# Side-chain changes in a minibinder against a bacterial pentapeptide repeat protein

The target is a bacterial pentapeptide repeat protein.

Target sequence: MSNIDELLQLTLASKCQDGVNFSEYDLKGISLNGITFIFGVLNEVILEKSELIDLNFTQASLVDANFYKARIKNVDFGNANLNNANFEEATLVDCVFKNASLENANFTMANLKGCMFRGSNLNHSNFSAGKLENCDFSFARMMYSYCRSAEINTCKLNGTNARGSDFGFVKFRDSDLKSAVFKYTDFNSTTFRDSNLSFANFIGAEMKDAVCKDNQMEEANLEGADLTYANFEKSNMRNAFFLEANLHGTNFNQTNLKNAYFVDANISKAVMKDAVLENTILE

Starting binder: MISNKEIYEFYKFLKSQGVSDEDIKKILDTIDDGPGYIDKDPERKEYRKLRDKLFEKFLKSKQ

Folding the sequences together gives this model.
């Protein structure tokens, strides 16, 4: 261990590092516990493969910080600037990102449990192939993000704005997506299980081969969506709006479509055995 | 929050006012725009103004 490394370890033994500048420091593999970095400046800090427990980074600047393969537990990043931060393959448990800036942040293949992103800016972020459990994205901005092949379990996306994002091949389970905005989002081959999609906006979404069986989708807006071969069997789609949607081969067997609007929709080869079709509107 | 029933009625109203199908699509695309999610696209901004004007006219027509 160099003298610089020893001095650095001694400095970080202090529980309070508020306002201190650690920008570009190489802290690879470090173990930090119970330290505050409120208003800290840690841009481009290297925390690869670190163990970070019970830390406070509220209002810190962490632009381009590297958390690759870090293990992060009970860390508060509230109001922090984490733009372009790298969390690839990291494990995050009970971390708070409330109102944080995470634009272009990389969470590819990350494992997140109990993390809070309420009100955060996640535009252009990447969660592809990630595992998300018991996370809260309510009212987050996630426009043009990537979530391809992620597993999303017991998560809240209430009021999340995910316009233009890629959710292809995602597996949603036990999740609340009520009133989320998914305009022009890719959901091709995505599955939704035990999830609530009521009042969600799917205008122009790509949902080919999506599986949405046994879900709540009351008042969903699917205007112009491509639902080719999608499966909504046994779902509640009361008052759903399908203006100009492509419903070719779509499975609505046993679906509640009461008061649904099918104006100018392509229903060729759609199946509706035992569907509730009361008061559907065709023009 | 605007219901799908009201969106459909507004769509019918827009057609009755001679609004082109292209403009209707662009107007309806803005239906859920809020202050916190504004694109900086000048064309979209003009469609939001047009939406507000026509929606107010639509609401009056329901009297």
């Amino acid at each position: 261990m160099s003298n610089i490394d020893e001095l650095l370890q001694l400095t970080l033994a202090s529980k309070c590092q508020d306002g201190v500048n650690f920008s570009e420091y190489d802290l690879k593999g470090i173990s930090l516990n119970g330290i505050t970095f409120i208003f800290g400046v840690l841009n481009e800090v290297i925390l690869e493969k670190s163990e970070l427990i019970d830390l406070n980074f509220t209002q810190a600047s962490l632009v381009d910080a590297n958390f690759y393969k870090a293990r992060i537990k009970n860390v508060d990043f509230g109001n922090a600037n984490l733009n372009n931060a790298n969390f690839e393959e990291a494990t995050l448990v009970d971390c708070v990102f409330k109102n944080a800036s995470l634009e272009n942040a990389n969470f590819t293949m990350a494992n997140l449990k109990g993390c809070m992103f309420r009100g955060s800016n996640l535009n252009h972020s990447n969660f592809s192939a990630g595992k998300l459990e018991n996370c809260d994205f309510s009212f987050a901005r996630m426009m043009y993000s990537y979530c391809r092949s992620a597993e999303i379990n017991t998560c809240k996306l209430n009021g999340t704005n995910a316009r233009g994002s890629d959710f292809g091949f995602v597996k949603f389970r036990d999740s609340d997506l009520k009133s989320a905005v998914f305009k022009y989002t890719d959901f091709n081959s995505t599955t939704f299980r035990d999830s609530n999609l009521s009042f969600a906006n799917f205008i122009g979404a790509e949902m080919k081969d999506a599986v949405c069986k046994d879900n709540q989708m009351e008042e969903a807006n699917l205007e112009g969506a491509d639902l080719t071969y999608a499966n909504f069997e046994k779902s509640n789609m009361r008052n759903a709006f399908f203006l100009e949607a492509n419903l070719h081969g779509t499975n609505f067997n046993q679906t509640n479509l009461k008061n649904a609007y099918f104006v100018d929709a392509n229903i060729s080869k759609a199946v509706m055995k035992d569907a509730v079709l009361e008061n559907t509107i065709l023009e | 929050m605007i219901s799908n029933k009201e969106i459909y009625e507004f769509y019918k109203f827009l057609k009755s006012q001679g609004v082109s199908d292209e403009d209707i699509k662009k107007i309806l695309d803005t239906i859920d725009d809020g202050p916190g999610y504004i694109d900086k696209d000048p064309e979209r901004k003009e469609y939001r103004k047009l939406r507000d004007k026509l929606f107010e006219k639509f609401l009056k027509s329901k009297q």

All structures and outcomes here are computed, not measured.

## Trial 1: N4→R

Binder N4, in helix 1, hydrogen-bonds to the target backbone at E219, A220 and N239 and rests against E219, F241 and Y261. With N4→R, predicted binding gets much worse, so the starting design remains the parent sequence. The variant cannot be placed reliably. Arginine is probably too long to reproduce those hydrogen bonds, however attractive the nearby acid looks.

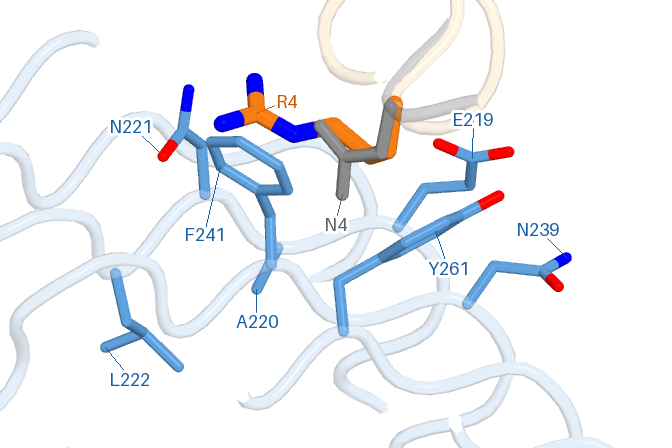
N4→R laid onto the parent's pose, with the old side chain gray, the new one orange, and target residues including E219, N239 and F241 blue. These views use one predicted model apiece and draw its polar contacts as dashes; the text counts only contacts that most of the models share.

## Trial 2: N4→S

Serine puts a small hydroxyl in place of the same backbone-binding amide. The modelled interaction loses a great deal of strength against the parent sequence, again with no dependable pose, and N4 stays. Serine likely lacks the reach and the hydrogen-bonding groups to bridge the site.

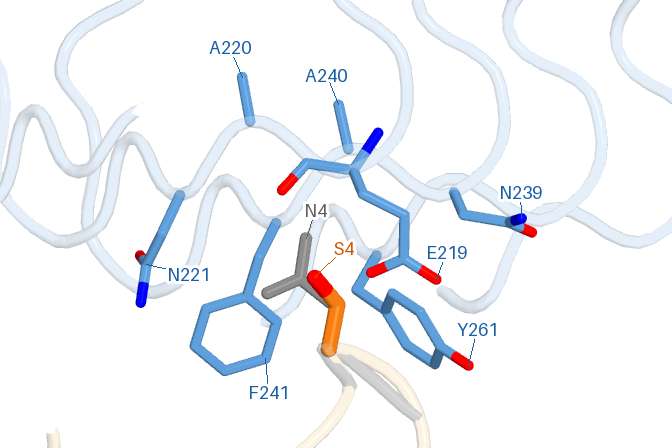
N4→S laid onto the parent's pose, near target E219, A220 and N239.

## Trial 3: Y37→D

Binder Y37, in the loop after helix 2, has no lasting target contact. Set against the parent sequence, Y37→D has superior predicted binding and is carried forward.

D37 only grazes target M143 and R163, but the loop's contacts shift. The backbone of binder I31 gains hydrogen bonds to target K183 and N201, and binder D33 takes over from D29 and D32 in pairing with K183. An extra acid plausibly suits this basic patch.

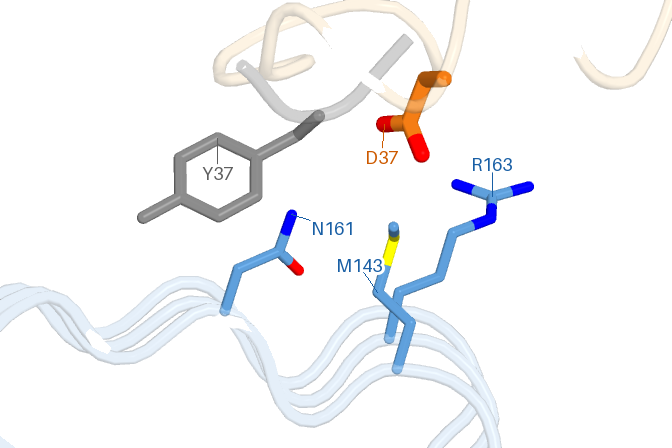
Y37→D, with the old binder laid onto the new pose, near target M143, N161 and R163.

## Trial 4: Y8→L, D37→Y and K40→D

Binder Y8, in helix 1, lies against target Y261 and I281 and hydrogen-bonds to the E283 backbone. In the binder's loop, D37 brushes target M143 and R163, while K40 has no regular partner. The computed result is far weaker binding, and all three changes are dropped.

No trustworthy pose emerges. Losing Y8's ring and hydroxyl could be costly, and D37→Y undoes a favorable change, but the effects cannot be separated.

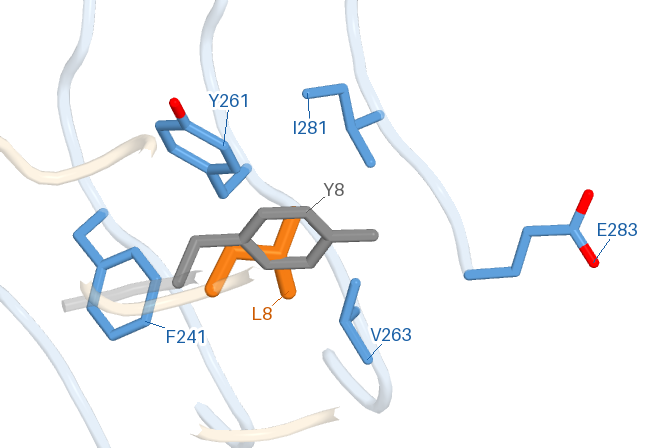
Y8→L near target Y261, V263, I281 and E283.

## Trial 5: N4→R

In the parent sequence carrying D37, binder N4 still bonds to the target backbone at E219, A220 and N239. When N4→R is introduced here, predicted binding declines sharply, so N4 is retained. The pose is again uncertain, suggesting that the more acidic loop cannot compensate for disrupting this site.

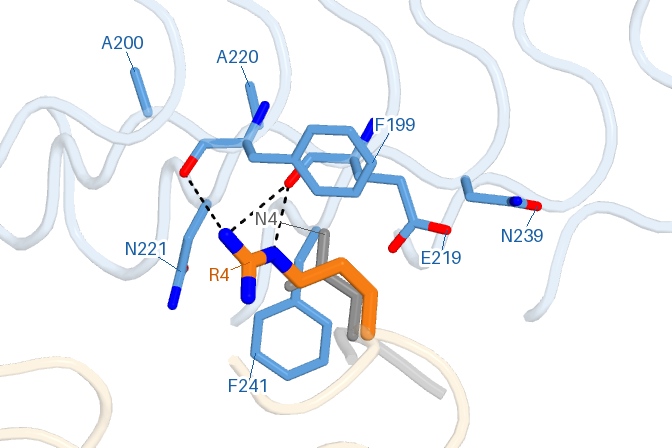
N4→R near target F199, E219, N239 and F241.

## Trial 6: D21→K

Binder D21, in helix 2, makes no consistent contact. With D21→K, predicted binding gets better, and this becomes the parent sequence.

K21 forms a salt bridge with target E244, so the charge reversal is the likely benefit. Farther away, binder D33 and P35 gain backbone hydrogen bonds to target N161, and P35 settles against target F139. Binder I31 and D32 lose their bonds to target N201.

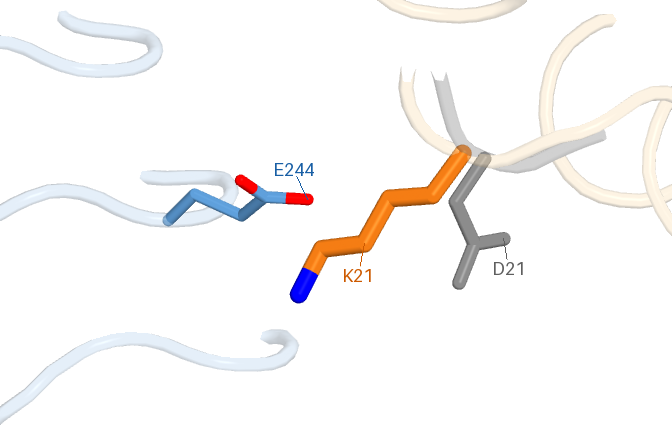
D21→K beside target E244.

## Trial 7: L59→K

Binder L59 sits in helix 3, away from the interface. The modelled interaction of L59→K loses strength against the parent sequence, so the variant is set aside.

K59 does not engage the target either. The binder loop's new contacts with target F139 and N161 disappear, while binder D32 regains its bond to target N201. The effect is presumably indirect, as contacts at position 59 do not explain it.

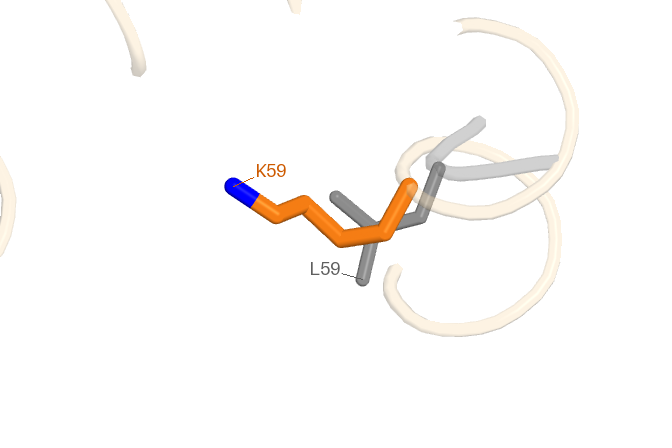
L59→K, with no target residue near enough to draw.

## Trial 8: D29→E

Binder D29, in helix 2, forms a salt bridge with target R163, bonds through its backbone to K183, and both leans on and hydrogen-bonds to Y184. Compared with the parent sequence, D29→E is about equal in predicted binding, and D29 stays. Glutamate keeps everything except the Y184 hydrogen bond, suggesting that either acid fits.

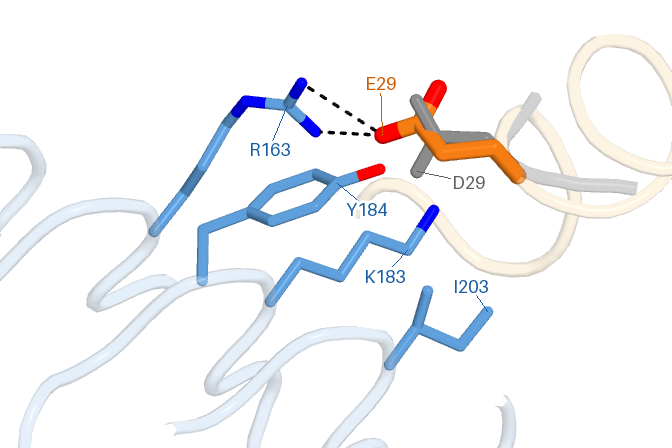
D29→E near target R163, K183 and Y184.

## Trial 9: D32→N, I38→V and L59→K

In the binder's loop, D32 skims target V181, K183 and N201, and I38 rests on target M143 and R163. Binder L59 remains outside the interface. The calculation gives tighter binding, and all three changes enter the parent sequence.

N32 keeps the same light contacts, while V38 and K59 have no steady ones. Binder D37 gains a salt bridge with target R163 and a hydrogen bond to N161, which loses its bond to binder D33. Perhaps the smaller valine makes room for D37, but no single change can be credited, and L59→K alone was unfavorable.

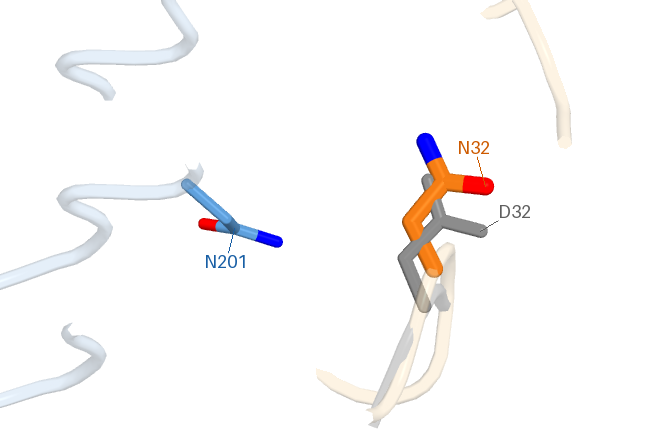
D32→N beside target N201.

## Trial 10: G36→W

Binder G36, in the loop, just reaches target R141 and M143. When G36→W is introduced, predicted binding declines, so glycine stays. Tryptophan lies against target M143 and R163, but binder D37 loses its links to target N161 and R163. The added packing apparently does not repay that loss.

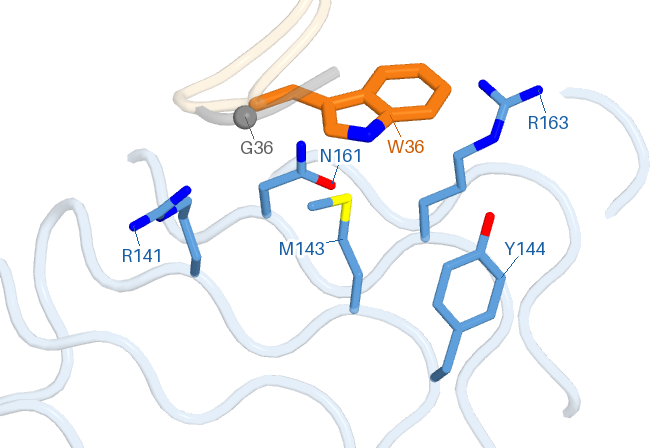
G36→W near target R141, M143, N161 and R163.

## Trial 11: Y8→L, P35→D and D37→Y

Binder Y8 now contacts target Y261, V263, I281 and E283. Binder P35 rests on target F139 and N161, and binder D37 engages N161 and R163. With these three changes, predicted binding gets much worse, and none is kept.

L8 retains only target Y261, and D35 only a backbone hydrogen bond to target N161. Y37 lies against target M143 and R163, hydrogen-bonding to the latter. Despite new polar contacts from binder N32 and D33, helix 2 loses the K21 and D29 salt bridges and L28's packing against target E223. The penalty probably reflects these widespread losses and cannot be pinned on one change.

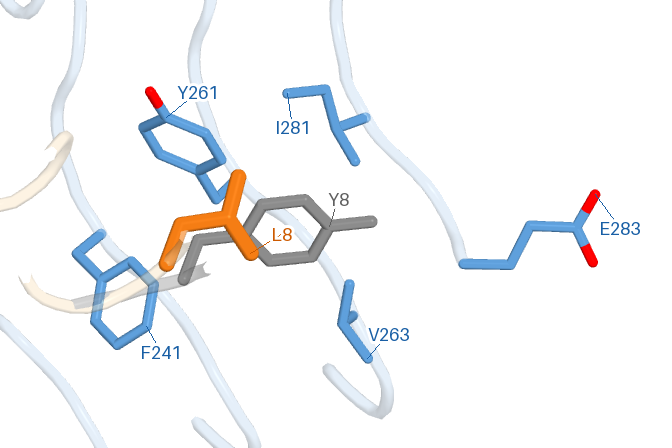
Y8→L near target F241, Y261, V263, I281 and E283.

## Trial 12: K25→R

Binder K25, in helix 2, paired with target E244 in the starting design but now only brushes E223. The modelled interaction of K25→R roughly keeps the strength of the parent sequence, which stands. Arginine merely grazes target E223 and E244, so exchanging positive side chains seems to matter little.

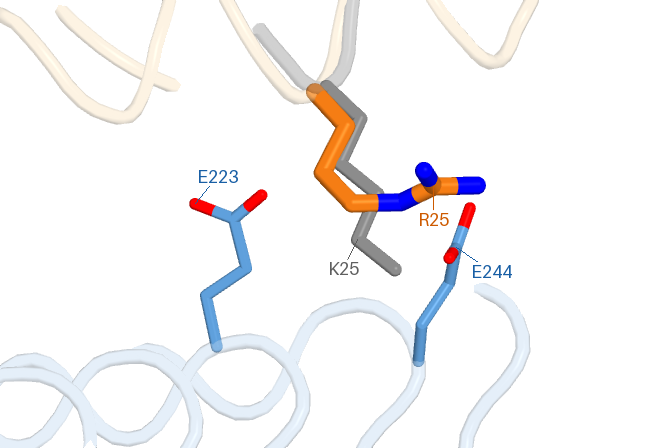
K25→R near target E223 and E244.

## Trial 13: G34→K

Binder G34, in the loop, sits lightly against target N161 and V181. Set against the parent sequence, G34→K is far inferior in predicted binding and is dropped.

Lysine hydrogen-bonds to the target backbone at G159 and S179 and leans on V181. However, binder I31 loses its bond to target K183, and binder P35 loses its packing on target F139 and its bond to N161. Glycine may permit a loop shape that lysine disturbs.

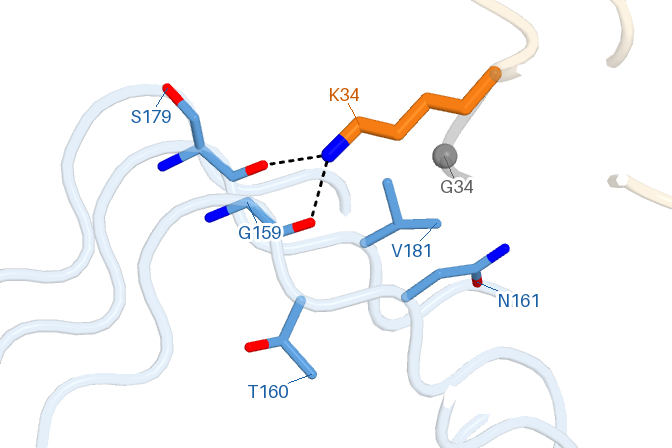
G34→K near target G159, N161, S179 and V181.

## Trial 14: N4→K

Binder N4 still holds the target backbone at E219, A220 and N239, beside F241. Computed for N4→K: far weaker binding, leaving the parent sequence unchanged. No reliable pose is found. Since lysine, arginine and serine all fare badly, the site probably depends on asparagine's particular length and amide geometry.

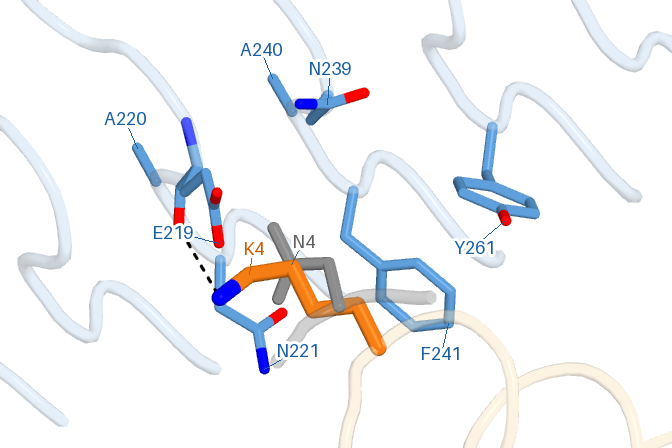
N4→K near target E219, A220, N239 and F241.

## The highest-ranked design

The trial 9 variant ranks highest, with far better predicted binding than the start. It carries D21→K, D32→N, Y37→D, I38→V and L59→K.

Final sequence: MISNKEIYEFYKFLKSQGVSKEDIKKILDTINDGPGDVDKDPERKEYRKLRDKLFEKFKKSKQ

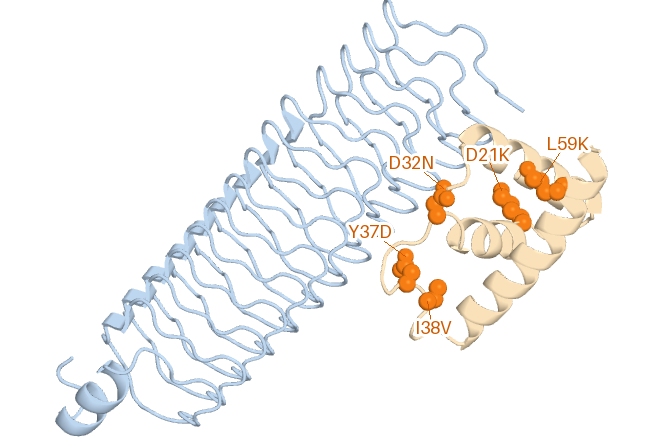
The final complex, with the target pale blue, the binder pale orange, and side chains that differ from the start as orange spheres.

## What this target wants from a binder

On helix 1, the predictions favor asparagine at position 4 to bond with the target backbone. Binder I7, Y8 and Y11 cover the target's hydrophobic surface around F241, L243, Y261 and V263. Tyrosine looks preferable at 8, although it was only replaced alongside other changes.

They also favor complementary charges: lysine at binder 21 facing target E244, and acids at binder 29, 33 and 37 facing target R163 and K183. Either acid serves at 29, and either lysine or arginine at 25.

In the binder's loop, the models prefer glycines at 34 and 36, flanking a proline that rests on target F139. They argue against replacing binder N4 or adding bulk at those glycines, where new contacts come at the expense of existing ones.